# Reshaping a minibinder for an SGNH hydrolase-type esterase

The starting design is a helical, 67-residue minibinder set against an SGNH hydrolase-type esterase domain-containing protein from Negativicutes.

Target: MRKILLPVILATFVLFTLPWNHTLTAASQKSEEKLYLWANDMIRQPNDPPYLSLHYRLRELYFSVDPHETHPVVFLGDSITDEGDWSALFPNSPVENRGIGGDTTLGVLNRLDEVIALKPSQIFLMIGTNDLCFGRSLPDIVTNYRRILTRFQTELPQTQVYIQSVLPFNDTIFPSRLLRTNDNIRKLNKDIKQLARQYDYPYINLVPAFSGPDGRLPARYTSDGLHLSDAGYRVWRGQIKGLVKVEK

Starting binder: TMEEVRKKMDEMIEKFFKGNKKLTPKDFIELLREFLKILNSSGLTHKEKKELLIEFLMKLKEENEQR

Predicted starting complex, target first:
């Protein structure tokens, strides 16, 4: 609970800074909105990459100070990982949530030193949907993925790394943006599967469990067409529970 | 308790601004790191931690604007 409560605080904090708009409504900005805009301006630097939000920086700060499990099971990724209550889903496992809302392959790569320092027993990686949303090409995503997996292979040779498919989304509810389409997610997953094989890491294909007959994320598994409902997380648990290390 | 955290918050802010310093991005990150340690060890609820984080940011902003 403690580990999840602080990420929820940070997620609320980021939601308050998004959409950032201190110039559009003259009638009123909430006092809290002005405060979060000031905090974002204090942290943000010119030419920061899209993943380097206030939320990303606050999550990194939290990781640097929070006590963590010994040799944890790490869930690594973006908002879909960040929003998961992994300790509730796996109460008998030493889990660590290393999802960050809005994160990309580059953002994961940028913070790998912290993940490696955890000396994890397992890593479950899901990343790439936001790379597409920000317009990163499939070859560039693959290049970043290769850099991540090389770091794992050389610096974490004893860690069980599981590469998970990027989930489909419901594009009738959640609009496509730039390169984020279900077709490009399918193409990315083909490339990710090849990379997992090249690095001798297991590939977990979650797509069949998260696809309706039309190839979309079923409405029952999502709150907004992209992020998962509680039922969606239970499906995810069911797909990986046989792999997740249990501590007695 | 929230009041124990507020006391630590006020001491931390007072100590930093005692030298009549302006808040740099590096200083801001360091102060945030220290305050998150205090929140994390506090045993407080999610809502209480959010409220205290907002108070901390407000006090930092107000103090810094006086410099």
């Amino acid at each position: 609970m403690r580990k999840i409560l602080l990420p929820v605080i940070l997620a609320t904090f980021v939601l308050f800074t998004l959409p950032w708009n201190h110039t559009l409504t003259a009638a009123s900005q909430k006092s809290e909105e002005k405060l979060y805009l000031w905090a974002n301006d204090m942290i943000r630097q010119p030419n920061d990459p899209p993943y380097l939000s206030l939320h990303y920086r606050l999550r990194e700060l939290y990781f640097s100070v929070d006590p963590h499990e010994t040799h944890p099971v790490v869930f690594l990724g973006d908002s879909i990982t960040d929003e998961g209550d992994w300790s509730a889903l796996f109460p008998n496992s030493p889990v660590e949530n290393r999802g960050i809302g809005g994160d990309t392959t580059l953002g994961v790569l940028n913070r790998l030193d912290e993940v490696i320092a955890l000396k994890p027993s397992q890593i479950f990686l899901m990343i790439g949907t936001n790379d597409l949303c920000f317009g990163r090409s499939l070859p560039d995503i693959v290049t970043n993925y290769r850099r991540i997996l090389t770091r794992f292979q050389t610096e974490l040779p004893q860690t069980q790394v599981y590469i998970q498919s990027v989930l489909p989304f419901n594009d009738t509810i959640f609009p496509s943006r730039l390169l984020r389409t279900n077709d490009n997610i399918r193409k990315l997953n083909k490339d990710i599967k090849q990379l997992a094989r090249q690095y001798d890491y297991p590939y977990i294909n979650l797509v069949p469990a998260f696809s309706g007959p039309d190839g979309r994320l079923p409405a029952r598994y999502t709150s907004d067409g992209l992020h998962l409902s509680d039922a969606g997380y239970r499906v995810w648990r069911g797909q990986i529970k046989g792999l997740v290390k249990v501590e007695k | 308790t929230m009041e124990e955290v507020r006391k630590k918050m006020d001491e931390m802010i007072e100590k930093f601004f005692k030298g009549n310093k302006k808040l740099t991005p590096k200083d801001f990150i360091e102060l945030l790191r220290e305050f998150l340690k205090i929140l994390n060890s506090s045993g407080l609820t999610h809502k209480e931690k959010k409220e205290l984080l907002i108070e901390f940011l407000m006090k930092l902003k107000e103090e810094n604007e006086q410099r």

The binder covers two largely hydrophobic patches. Its loop residue L23 and helix 2 residue F28 rest on the target's W38 and M42, while L57, M58 and K61 of helix 3 gather around nearby target L35. Further along helix 2, binder I29, L32, R33, L36 and K37 cover the second patch, around target L61 and V65.

All structures and outcomes here come from computational prediction, not measurement. Each variant is built on the best design so far, the incumbent, and compared with it.

## K37R, K49Y, L57K and K61R

This variant is predicted to bind far more weakly than the start. Binder K37 normally touches target V65, L57 and K61 meet target L35, and K49 has no steady partner. The variant cannot be placed reliably. Putting a charge against L35 may be costly, but no substitution is isolated.

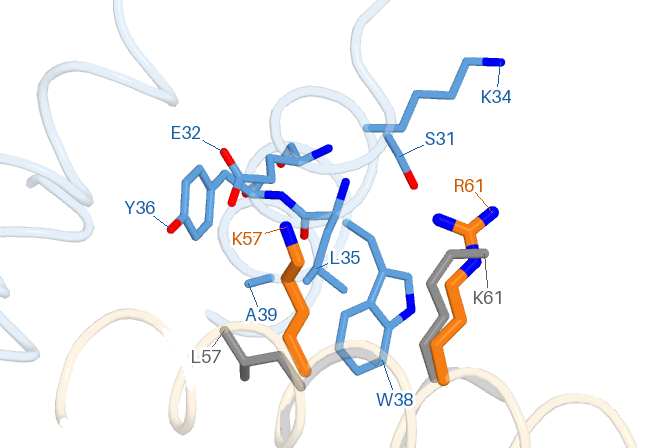
L57K and K61R laid onto the earlier pose near target L35 and W38, with old side chains gray, new ones orange and target residues blue. These views use one predicted model apiece and draw its polar contacts as dashes; some don't hold up in repeat predictions, and the text doesn't count them.

## K50E

K50E sharply destabilizes the modelled complex and is dropped. Binder K50 has no lasting target contact here, so the contacts do not explain why reversing its charge leaves the pose uncertain.

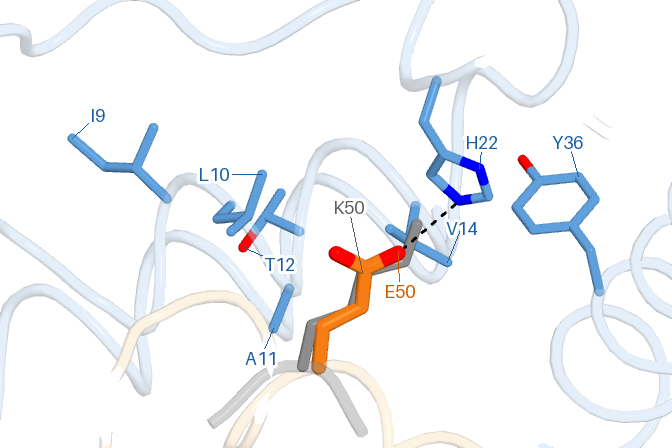
K50E with target T12, V14 and H22.

## R33K and L36F

Predicted binding improves, and this pair enters the incumbent. Binder K33 keeps target L61 but gives up arginine's contact with V65 and hydrogen bond to S64. Where binder L36 touched only target L61, F36 also reaches F16, L58 and Y62.

The pose shifts: binder I29 gains target I43, binder K50 gains target W20, and binder L32 leaves target L61. The larger ring plausibly fills hydrophobic space better, though neither substitution is tested alone.

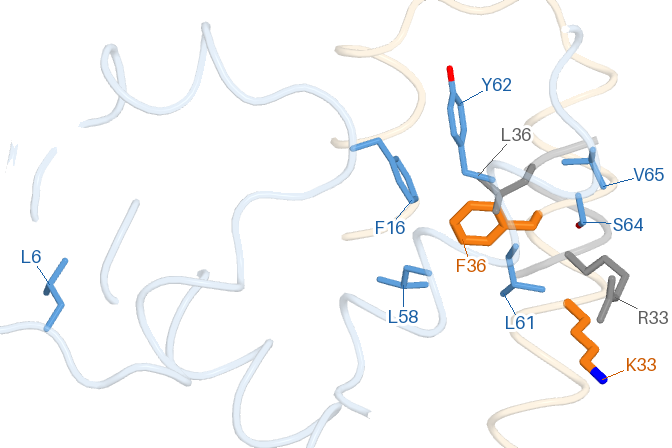
L36F and R33K with target F16, L58, L61, Y62 and S64.

## F28M and K47W

These substitutions are about neutral for predicted binding and are not kept. Binder M28 retains phenylalanine's target partners, W38, A39, M42 and I43, suggesting that a flexible hydrophobe can stand in. Binder position 47 trades a graze of target W20 for contact with H22. Binder L53 gains target L58, while binder K50 loses target W20.

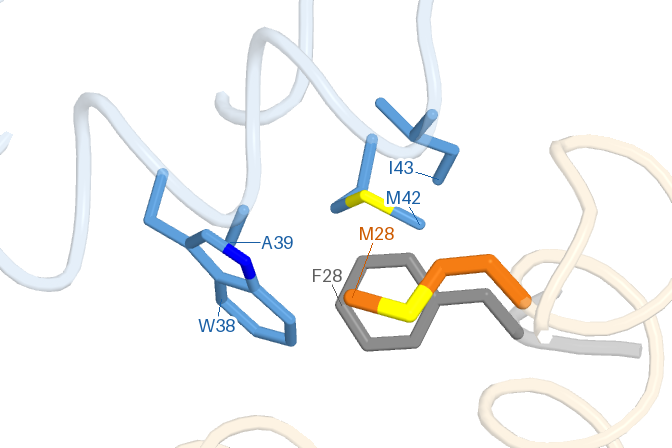
F28M with target W38, A39, M42 and I43.

## F28L, K50L, L57V and L60A

The result is a far weaker predicted binder, with no dependable placement. Three binder side chains facing the target's L35–I43 stretch shrink, and K50 loses the charge that now pairs with target E32. Either kind of loss could contribute.

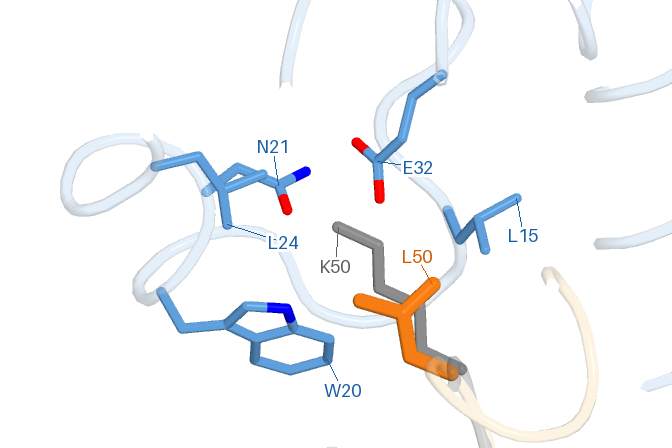
K50L laid onto the earlier pose near target W20 and E32.

## K50I and L60Q

This pair strongly destabilizes the computed complex, leaving its arrangement unresolved. Isoleucine cannot reproduce binder K50's salt bridge to target E32, and glutamine puts a polar group where binder L60 brushes target W38. Their effects cannot be separated.

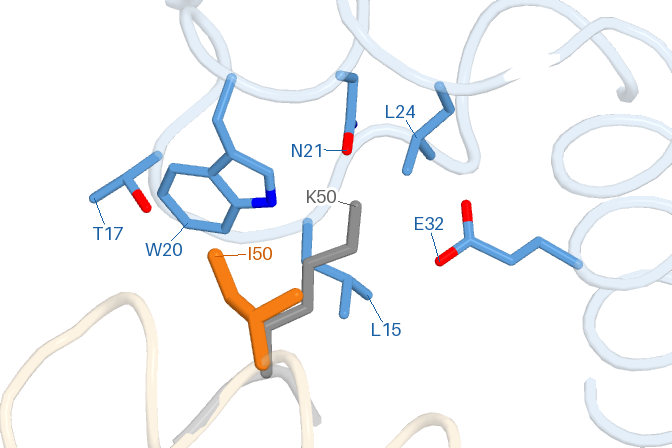
K50I laid onto the earlier pose near target W20 and E32.

## L23A, F28W, F36W and K50N

Predicted binding weakens greatly, and no clear pose emerges. Alanine removes most of binder L23's reach toward target W38 and M42, asparagine removes K50's charge, and both contacting phenylalanines grow. A mix of gaps and crowding is one possible cause.

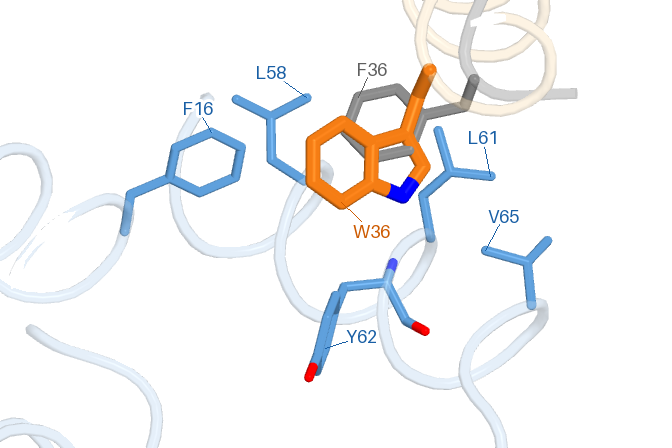
F36W with target F16, L58, L61 and Y62.

## F28L, I29E, F36L and N64D

This set is highly unfavorable for modelled binding. Binder L28 loses target W38 and I43, and binder L36 loses target F16 and Y62. E29 brings a charge against target I43, while D64, like the asparagine before it, only skims target M42. That methionine gains binder P25 but loses L23. The smaller leucines seem to cover less surface, though the new charges may matter too.

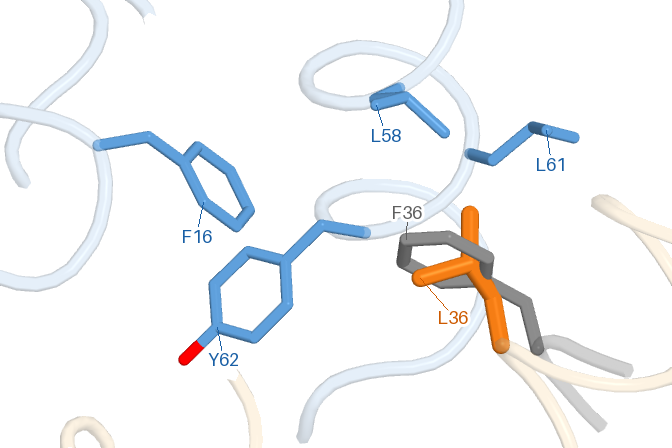
F36L with target F16, L58, L61 and Y62.

## L32Y and K47G

This variant is expected to bind much more weakly, and its position is uncertain. Binder L32 sits against target L58, where tyrosine may be too bulky. Binder K47 hardly reaches target W20, but glycine could loosen helix 3.

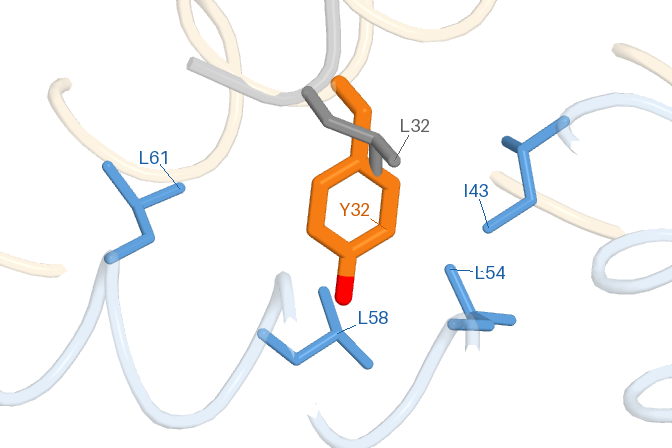
L32Y with target I43, L54, L58 and L61.

## K33I

K33I alone severely destabilizes the predicted complex, leaving no trustworthy pose. Binder K33 lies against target L61, as arginine did earlier. The site may prefer a long, flexible chain with a charged tip to a branched hydrophobe.

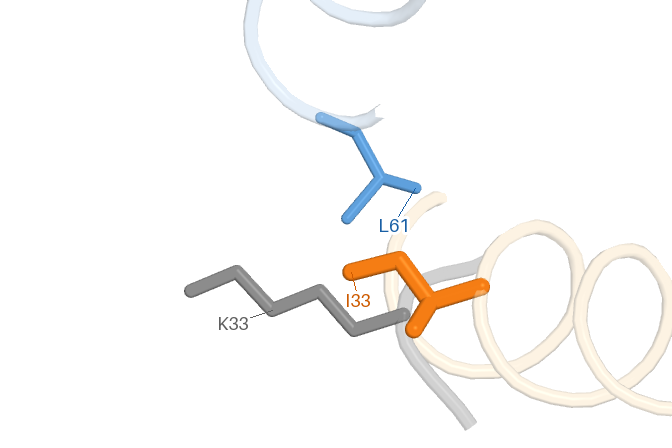
K33I with target L61.

## L23F, F28Y, L32V and L60F

Computed binding falls steeply, and the binder finds no definite seat. Binder positions 23, 28 and 60 all grow around target W38, which may crowd it, while position 32 shrinks beside target L58.

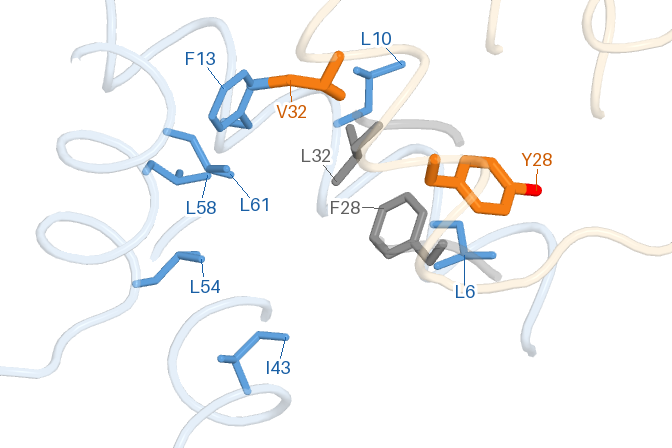
F28Y and L32V with target I43, L54, L58 and L61.

## K61M

K61M is favorable for predicted binding and is carried forward. By this stage binder K61 touches only target W38, whereas methionine reaches K34, L35 and W38. An uncharged, flexible chain probably suits this greasy patch and avoids a positive charge near target K34.

As the pose adjusts, binder I29 and L32 gain target L61, binder K37 gains target V65, and binder I54 leaves target E32.

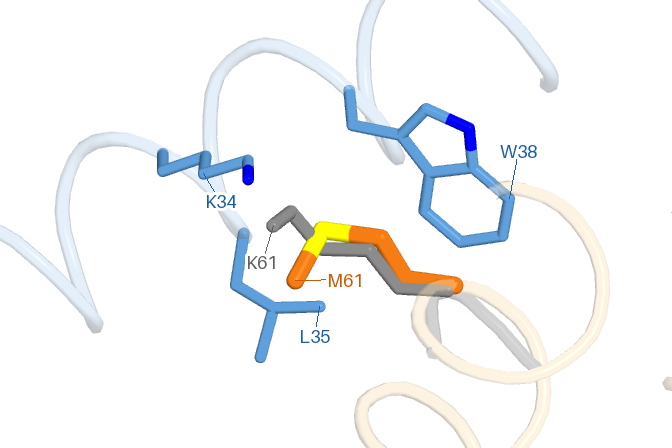
K61M with target K34, L35 and W38, the old binder laid onto the new pose.

## L53Q and M61P

This variant is a much weaker binder in the prediction, with no settled pose. Binder L53 only grazes target L58, but proline removes M61's reach across target K34, L35 and W38. Lacking a backbone amide hydrogen, it may also disrupt helix 3.

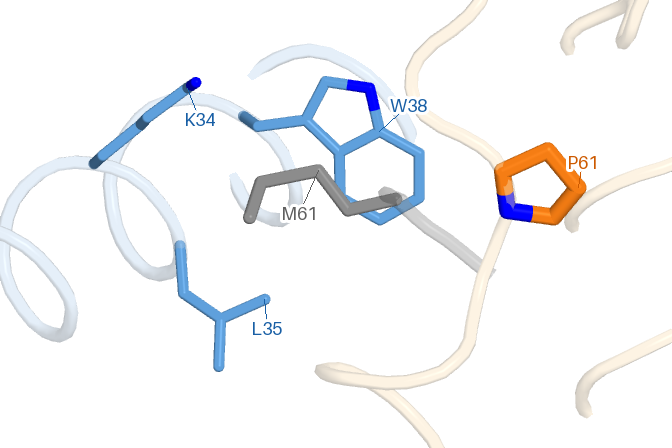
M61P laid onto the earlier pose near target K34, L35 and W38.

## H46R, K50E, I54L and M58L

Together these stabilize the modelled complex, and all join the incumbent. Binder H46 hydrogen-bonds to target D82. Arginine keeps the bond to its backbone and adds a salt bridge, despite approaching the target's positive R59.

Binder E50 loses lysine's contact with target W20, and binder L54 exchanges target F16 and W20 for a light touch on L35. Binder L58 stays on target L35. The salt bridge may drive the gain, but it is not isolated. K50E, harmful alone earlier, is tolerated in this setting.

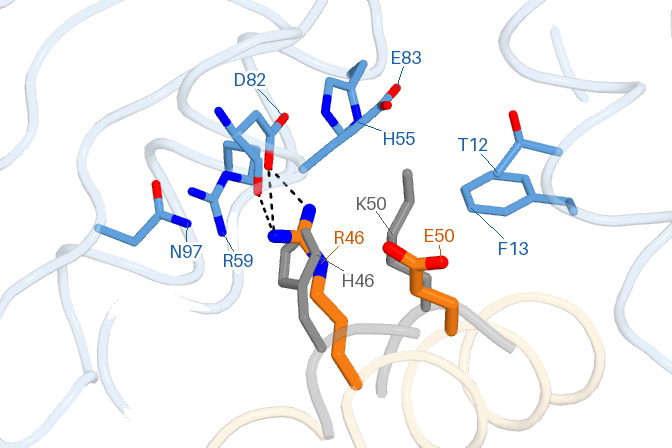
H46R and K50E with target H55, R59 and D82.

## P25Y, K37M, N40F and M61Y

Predicted binding drops sharply, despite some added contacts. Binder Y25 extends from target M42 to I43, and binder M37 keeps target V65. Binder F40 adds target V65 and D66 but sacrifices asparagine's hydrogen bond to Y62. Binder Y61 retains only target W38.

The pose moves, separating binder F28 from target A39 and breaking binder E65's salt bridge with target K34. The extra packing apparently fails to repay these losses.

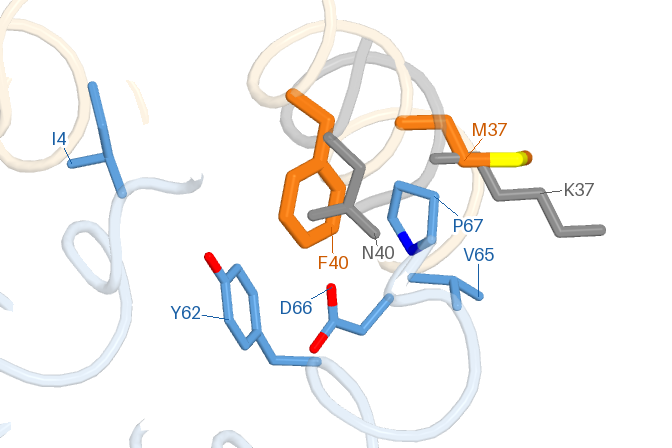
N40F and K37M with target Y62, V65, D66 and P67.

## L32Y, N40F, K47L and E51R

The combination is very unfavorable for computed binding and cannot be positioned with confidence. Binder K47 and E51 have little target contact to lose. Likelier causes are binder Y32 crowding target L58 and L61, or binder F40 being unable to hydrogen-bond to target Y62.

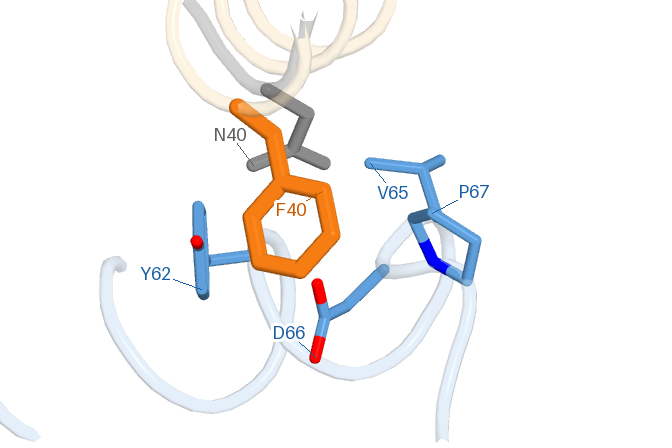
N40F laid onto the earlier pose near target Y62 and P67.

## I29L and K33Y

This variant is predicted to be far weaker than the incumbent, with no convincing pose. Both original residues touch target L61, and binder K33 also meets target V65. The result fits a preference for a flexible, charged residue at 33, although I29L may contribute.

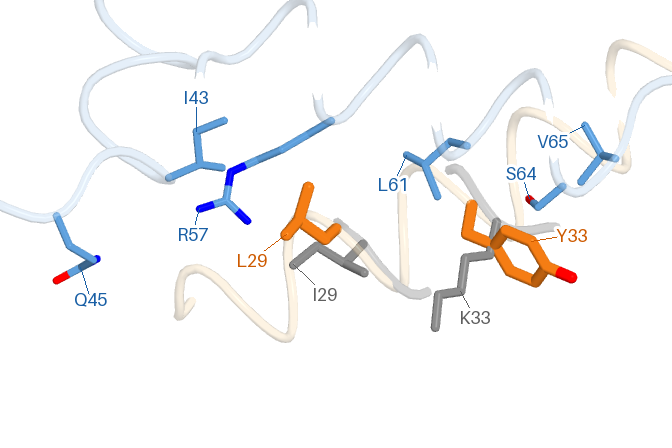
K33Y and I29L with target I43, L61 and V65.

## The final design

The best design overall carries R33K, L36F, H46R, K50E, I54L, M58L and K61M. It is predicted to bind far better than the start, with a confidently modelled interface.

Final binder: TMEEVRKKMDEMIEKFFKGNKKLTPKDFIELLKEFFKILNSSGLTRKEKEELLLEFLLKLMEENEQR

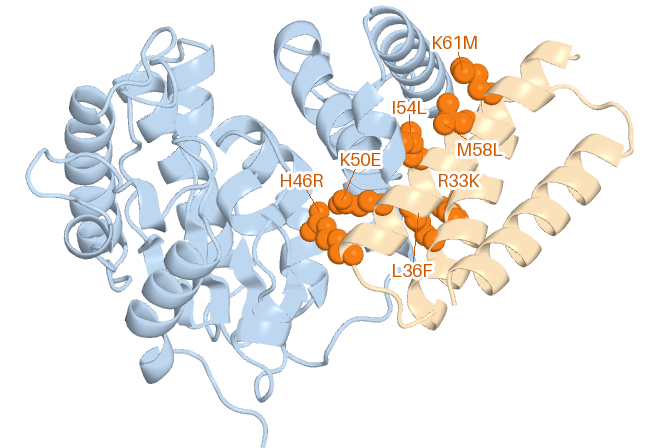
The final complex, with the target pale blue, the binder pale orange and side chains that differ from the start as orange spheres.

## What this target wants

The predictions favor fitted hydrophobic side chains on both patches. Around target L35, W38 and M42, that means binder L23, phenylalanine or perhaps methionine at 28, and leucines at 57, 58 and 60. Methionine at binder position 61 is the only gain traced to a single substitution.

Along target L58, L61, Y62 and V65, they favor binder I29, L32 and F36, flanked by flexible lysines at 33 and 37. Polar contacts complete the interface: binder N40, R46 and E65 pair with target Y62, D82 and K34, respectively.

The predictions argue against isoleucine at binder position 33. Less directly, since these changes come in groups, they disfavor leucine or tryptophan in place of F28 and F36, tyrosine at 32 or 33, phenylalanine at 40, and proline or tyrosine at 61. Matching the shape of each patch while keeping its polar partners appears to matter more than adding hydrophobic bulk.